Side-chain substitutions in a minibinder for a carboxymuconolactone decarboxylase-like protein

The starting design is a 69-residue minibinder that lays two helices against its target, a carboxymuconolactone decarboxylase-like domain-containing protein from Actinomycetota.

Target: MTPENETVPDRPGDADQHAPDARRRRGLEKMSEVYGWEMSDGPGIHFAHTADQLFAEVWTREGLSVRDRRLLLLGALAAGGQVDVAEIQAGAALGNGELTPEQLEEIALFLCYYVGWPLGTKMNMMFGQVIKNHRKSQR

Starting design: SNLSLFQLGKLFMRLIKRRRERIGDPKDPETQSIFEQGIAFAQTGDRRKLRKLIYKKFTDKQIQDILNQ

Here is the predicted structure of the unmutated complex.
């Protein structure tokens, strides 16, 4: 039997536990922009810190654009040898119109001089494939 | 096929969305577990494990329905 008290809350915070708040929605929307795909909501404390803090509060700050932050991230990933993870960022940048194929080529050349030619060349090869896949998706 | 990590991530998110629509429960425990595994593989750059997860948990028809869009 459901309580007949439609106006009496069952427990403090029930609405907060069952509905996404504005911060989570803001985070998911920003994640979708940064990854270049529609981000689904997910459970767990790791995902919560990713969505509710990193994306909702850091990627959303006005001091740098998404494009500016992505350029910094590409550099950091290249220096760490995380070429596979960087592919996601390059794909999203092209898909969102933030960067052109020519600009990805400029980025790879620049990185060769600052992170070294082996890692820079790996980034260049990955960008080449991302550009090819992007052009196929536009046909 | 040799889908890139970006393409696999995009496919995976679409497969999760469709699964939630079919089941009608966005918090279905099995779907949440699949999501947690897949996002972790995407975020760590593990293309092979993400691909394995997709083809283990979804049918060829479900996958092809998205890839042919």
């Amino acid at each position: 039997m459901t309580p007949e008290n439609e106006t009496v809350p069952d427990r403090p915070g029930d609405a907060d536990q069952h509905a996404p708040d504005a911060r989570r929605r803001r985070g998911l929307e920003k994640m979708s922009e940064v990854y270049g795909w529609e981000m689904s909501d997910g459970p767990g404390i790791h995902f919560a810190h990713t969505a509710d803090q990193l994306f909702a509060e850091v990627w959303t700050r006005e001091g740098l654009s998404v494009r500016d932050r992505r350029l910094l991230l590409l550099g950091a990933l290249a220096a760490g040898g995380q070429v596979d993870v960087a592919e996601i960022q390059a794909g999203a940048a092209l898909g969102n119109g933030e960067l052109t194929p020519e600009q990805l080529e400029e980025i790879a050349l620049f990185l060769c001089y600052y992170v070294g030619w082996p890692l820079g060349t790996k980034m260049n090869m990955m960008f080449g494939q991302v550009i090819k896949n992007h052009r196929k998706s536009q046909r | 096929s040799n889908l890139s990590l970006f393409q696999l991530g995009k496919l995976f998110m679409r497969l999760i969305k469709r699964r939630r629509e079919r089941i009608g429960d966005p918090k279905d425990p099995e779907t949440q577990s699949i999501f947690e595994q897949g996002i972790a593989f995407a975020q760590t750059g593990d293309r092979r494990k993400l691909r394995k997860l997709i083809y283990k948990k979804f049918t060829d028809k479900q996958i092809q329905d998205i890839l042919n869009q």

All structures and binding effects described here are computed, not measured.

On binder helix 1, Leu5 and Phe6 meet the target helix around Ile88, while Phe6, Lys10, Met13, Lys17 and Arg20 follow the target loop running from Gly36 to Gly44. Binder helix 2 meets the same loop through Gln32, Phe35, Glu36 and Ile39. Each trial makes one substitution in the parent, meaning the best binder so far.

Trial 1. The binder carrying Leu5→Trp is predicted to fall far short of the parent. Leucine, at the start of helix 1, rests against target Ile88 and makes a backbone hydrogen bond to target Glu87. With tryptophan the binder cannot be placed reliably, so crowding by the large ring is only a plausible explanation.

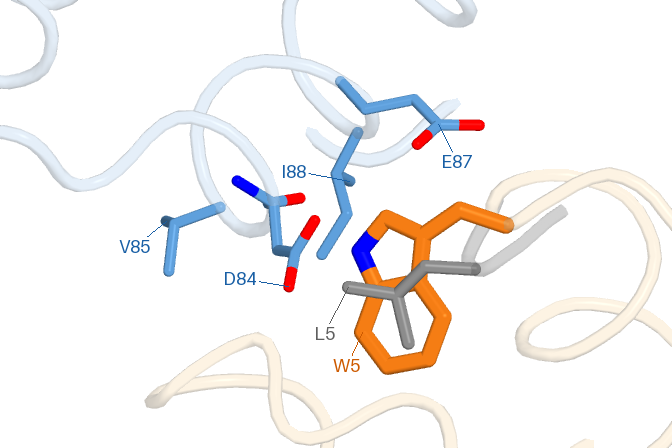
Leu5→Trp near target Asp84, Val85, Glu87 and Ile88, with the old side chain gray, the new one orange and target residues blue. These views use one predicted model apiece and draw its polar contacts as dashes; the text counts only contacts that most of the models share.

Trial 2. The Ile39→Phe variant is expected to engage the target far more strongly than the parent. From helix 2, isoleucine reaches only target Met39, whereas phenylalanine also reaches target Met31, Tyr35, Trp37 and Phe47. The ring appears to fill a hollow lined with aromatic and methionine side chains. This variant becomes the parent.

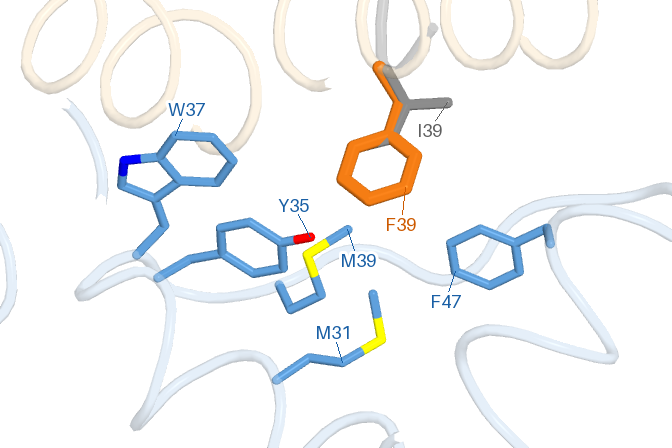
Ile39→Phe with target Met31, Tyr35, Trp37, Met39 and Phe47.

Trial 3. For Leu5→Glu, the prediction is a large impairment. The backbone hydrogen bond and the contact with target Ile88 survive, but a negative charge now lies beside target Asp84 and Glu87. Repulsion probably explains much of the loss.

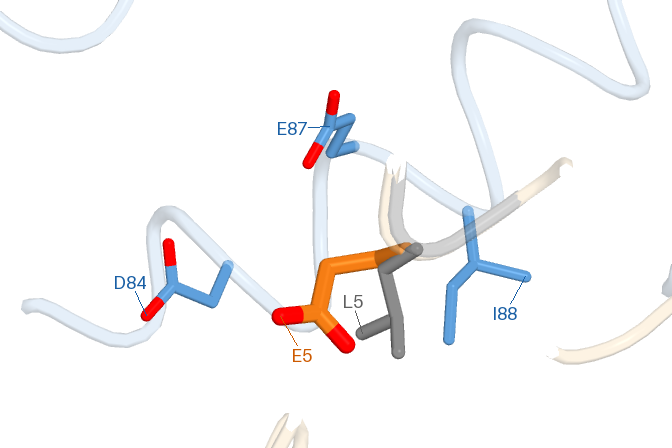
Leu5→Glu with target Asp84, Glu87 and Ile88.

Trial 4. With Arg20→Ala, the binder matches the parent in predicted binding. Arginine on helix 1 hydrogen-bonds to the backbone of target Asp41, while alanine makes no lasting contact. The bond may be worth little, or a new contact between binder Ala42 and target Trp37 may compensate. The parent keeps arginine.

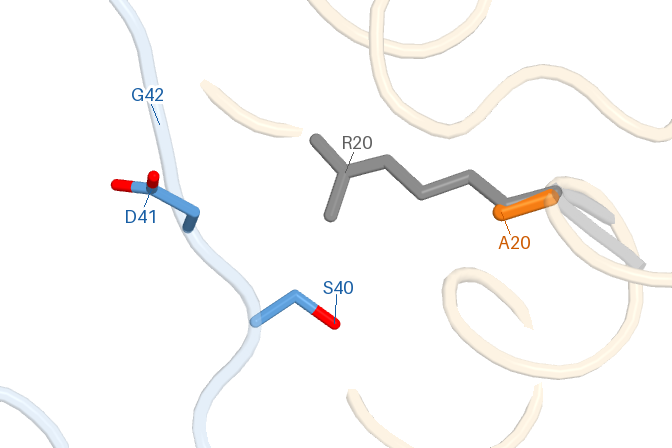
Arg20→Ala beside target Ser40, Asp41 and Gly42.

Trial 5. The Gln32→Asp variant is computed to bind more strongly than the parent. Both side chains touch target Pro43 from helix 2, so the local contacts do not explain the gain. Binder Ile16 now meets target Ser40, perhaps reflecting a small change in seating. Asp32 is carried forward.

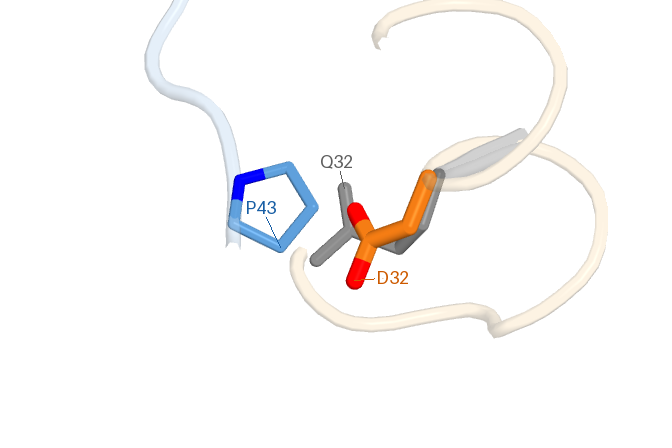
Gln32→Asp beside target Pro43.

Trial 6. Ser4→Thr is predicted to make no real difference. Serine, just before helix 1, only grazes target Glu87 and Asn133 in this parent, and threonine's extra methyl group seems to give fuller contact. Binder Arg47 gains salt bridges to target Asp84 and Glu87, while binder Ile16 leaves target Ser40. Serine stays.

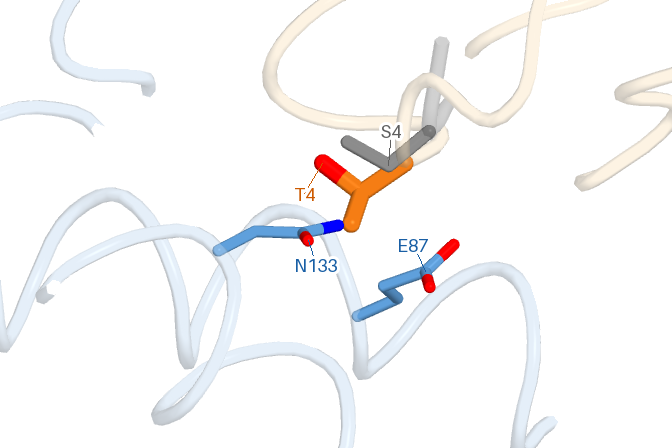
Ser4→Thr with target Glu87 and Asn133.

Trial 7. The binder with Leu5→Ala is expected to underperform the parent. Alanine keeps the backbone hydrogen bond and still touches target Ile88, but binder Phe39 loses contact with target Tyr35 and Trp37. Leucine's bulk may therefore help position other parts of the interface.

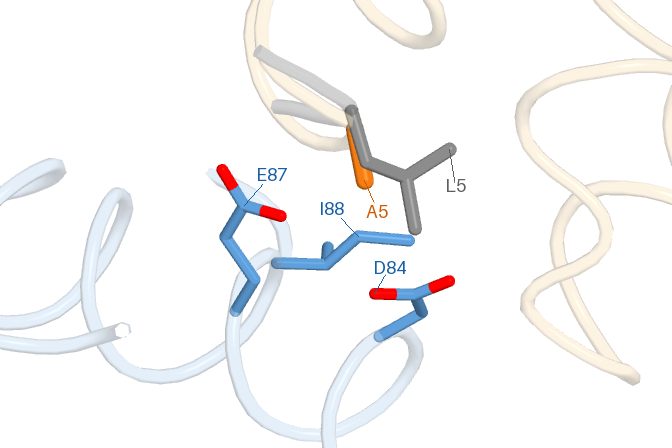
Leu5→Ala near target Asp84, Glu87 and Ile88.

Trial 8. The Gly9→Trp variant has weaker modelled binding than the parent. Glycine on helix 1 scarcely reaches target Trp37, whereas tryptophan contacts target Tyr35, Trp37, Met39 and Ile88. However, binder Phe6 loses its contact with target Gly36 and its backbone hydrogen bond to target Trp37, and binder Phe35 parts from target Met39. The ring seems to wedge in at its neighbours' expense.

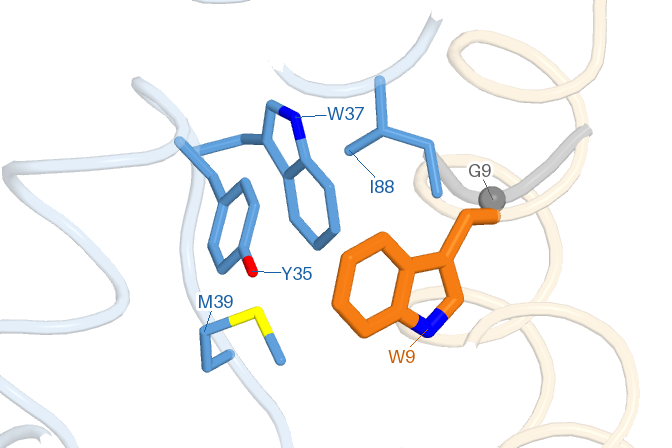
Gly9→Trp with target Tyr35, Trp37, Met39 and Ile88.

Trial 9. Phe35→Gly brings a large predicted loss. This helix 2 ring lies along the target loop from Met39 to Gly42 and against target Phe47, and glycine holds none of these contacts. Binder Met13 and Ile16 also let go of target Ser40. The ring probably anchors the loop, and flexible glycine may weaken the binder helix too.

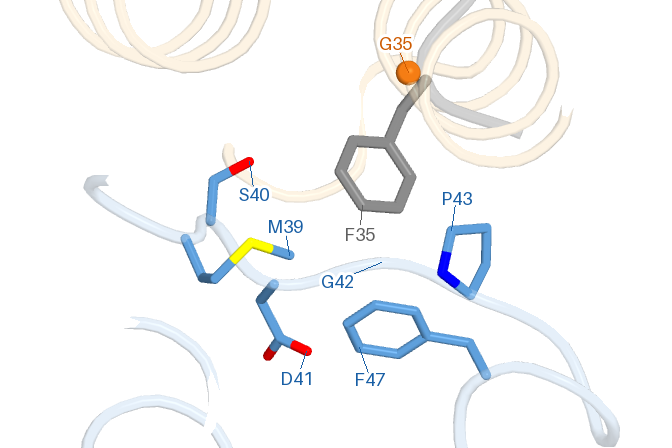
Phe35→Gly with target Met39 through Pro43 and Phe47.

Trial 10. Carrying Lys10→Leu, the binder is computed to perform about as well as the parent. Either side chain leans on target Trp37 from helix 1, suggesting that lysine's hydrocarbon stem makes the contact and its charge is dispensable. The parent is unchanged.

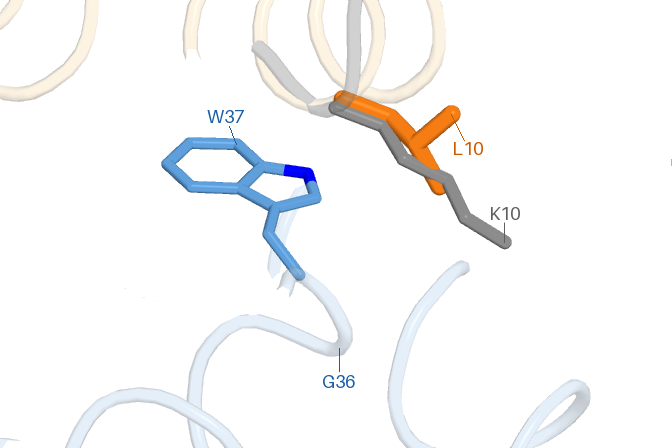
Lys10→Leu beside target Gly36 and Trp37.

Trial 11. The Phe6→Gln variant is predicted to bind about as strongly as the parent. Phenylalanine on helix 1 spans target Gly36, Trp37, Ile88, Gly91 and Ala92. Of these, glutamine keeps Ile88 and Gly91, and it adds a hydrogen bond to the backbone of target Tyr35 that may offset the lost packing. Phenylalanine is retained.

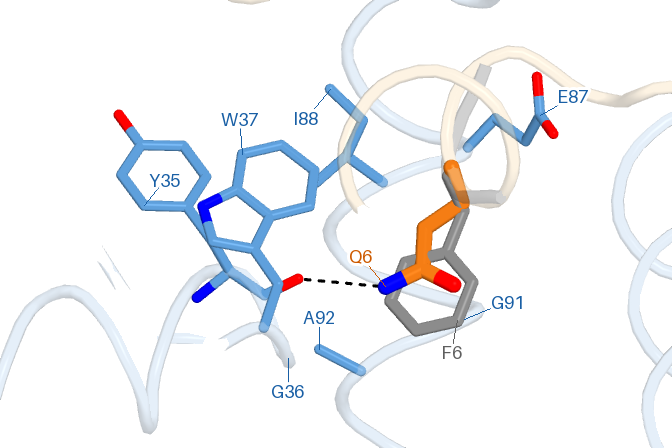
Phe6→Gln with target Tyr35, Gly36, Trp37, Ile88, Gly91 and Ala92.

Trial 12. Ala42→Ile is a predicted improvement. Alanine on helix 2 only brushes target Trp37, Val85 and Ile88, while isoleucine settles against the Trp37 ring. The added nonpolar contact plausibly accounts for the gain, even though binder Phe39 gives up that same ring. The backbone hydrogen bond of binder Phe6 also shifts from target Trp37 to Glu87. Ile42 joins the parent.

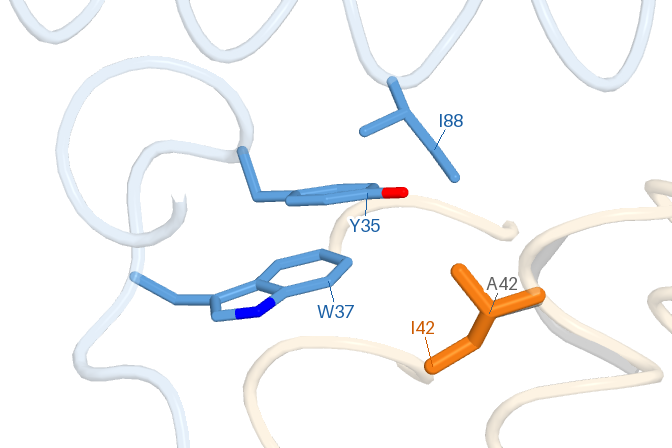
Ala42→Ile with target Tyr35, Trp37 and Ile88.

Trial 13. The binder bearing Ser4→Met is expected to equal the parent. Serine hydrogen-bonds to target Glu87 in this parent, and methionine instead lies against target Glu87 and Gln129. The exchange appears roughly even and is not adopted.

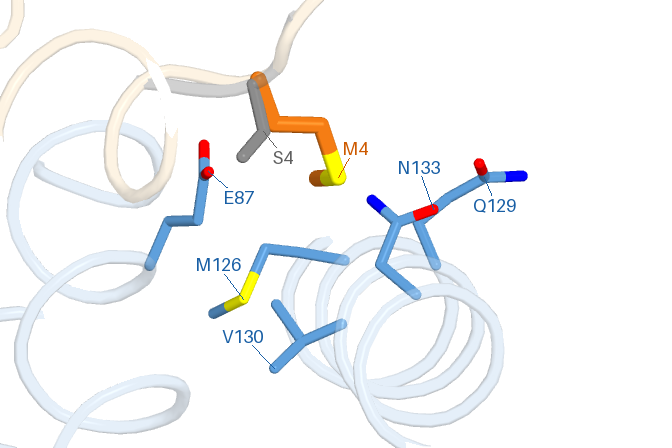
Ser4→Met near target Glu87, Gln129 and Asn133.

Trial 14. The Gly45→Leu variant is modelled as binding far less strongly than the parent. Glycine, in a binder loop, makes only glancing contact with target Asp84 and Val85, and leucine rests against both. The contacts do not explain the loss. The loop may need a backbone shape that favors glycine, or there may be too little room.

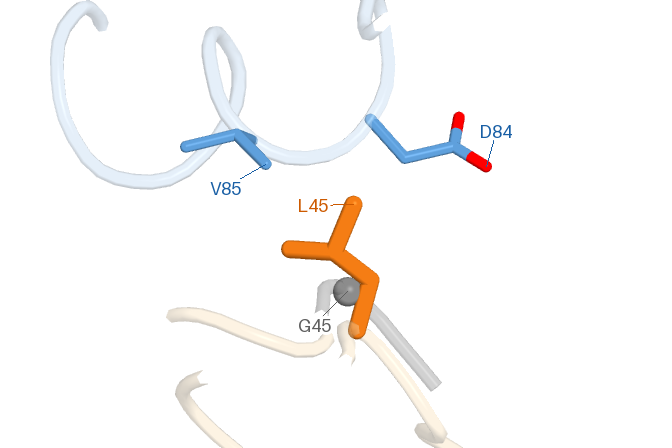
Gly45→Leu beside target Asp84 and Val85.

Trial 15. For Phe6→Met, the computed outcome is a wash. Methionine preserves the contacts with target Gly36, Trp37 and Ile88 and the backbone hydrogen bond to target Glu87, but misses target Gly91 and Ala92. As with glutamine, the ring seems unnecessary, though the parent keeps it.

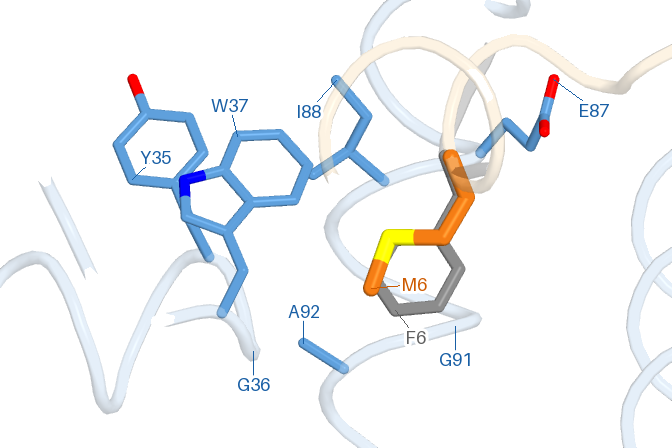
Phe6→Met with target Gly36, Trp37, Glu87, Ile88, Gly91 and Ala92.

Trial 16. With Asp32→Tyr, the binder trails the parent in predicted binding. Tyrosine touches target Pro43 just as aspartate and glutamine do, so the contacts again offer no explanation. Aspartate's lead over both may reflect its small size or its charge.

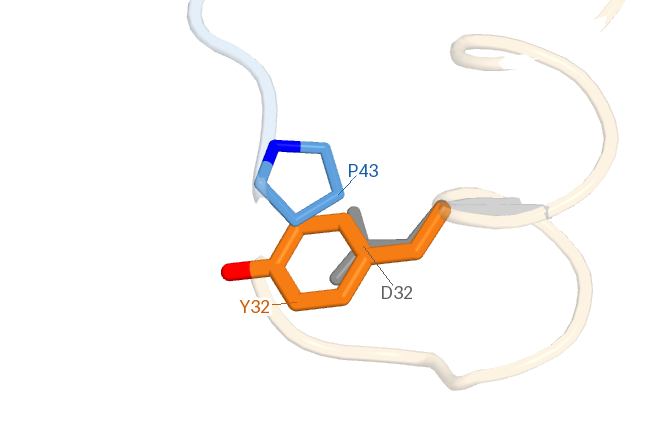
Asp32→Tyr beside target Pro43.

Trial 17. The Gln43→Met variant is expected to engage the target about as well as the parent. Glutamine on helix 2 skims target Tyr35, His46, Thr50 and Val85. Methionine makes firmer contact with target Tyr35, apparently to little benefit, and glutamine remains.

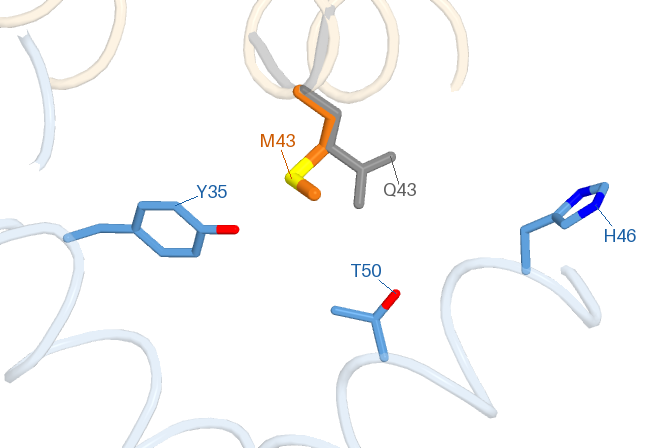
Gln43→Met with target Tyr35, His46 and Thr50.

The best design overall combines Ile39→Phe, Gln32→Asp and Ala42→Ile. It is predicted to bind far better than the starting design, and its interface is modelled with confidence.

Final design: SNLSLFQLGKLFMRLIKRRRERIGDPKDPETDSIFEQGFAFIQTGDRRKLRKLIYKKFTDKQIQDILNQ

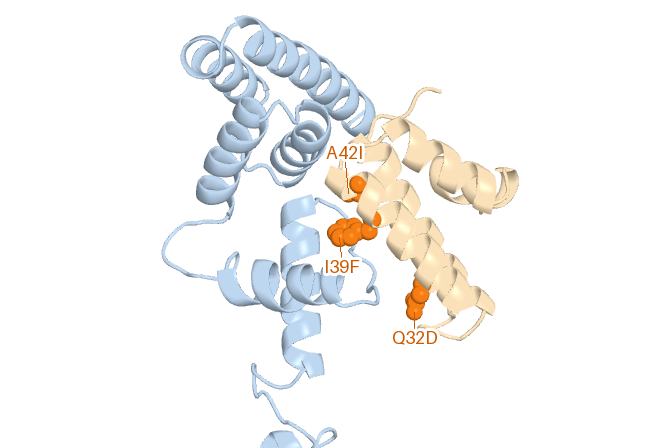
The final complex, with the target pale blue, the binder pale orange and the side chains that differ from the start as orange spheres.

The predictions favor a binder with a nonpolar core of contacts on helix 2: Phe35 along the target loop, Phe39 among target Met31, Tyr35, Met39 and Phe47, and Ile42 against target Trp37. Around this core they favor aspartate at binder position 32, a medium-sized nonpolar leucine at 5, and glycine at 9 and 45. Binder positions 4, 6, 10, 20 and 43 tolerate the substitutions tried, without clear gain.

The predictions argue against removing the ring at binder position 35, placing an acid at 5 beside target Asp84 and Glu87, or making that side chain much larger or smaller. They also disfavor bulky residues at binder positions 9, 32 and 45, even where the larger side chain touches more of the target.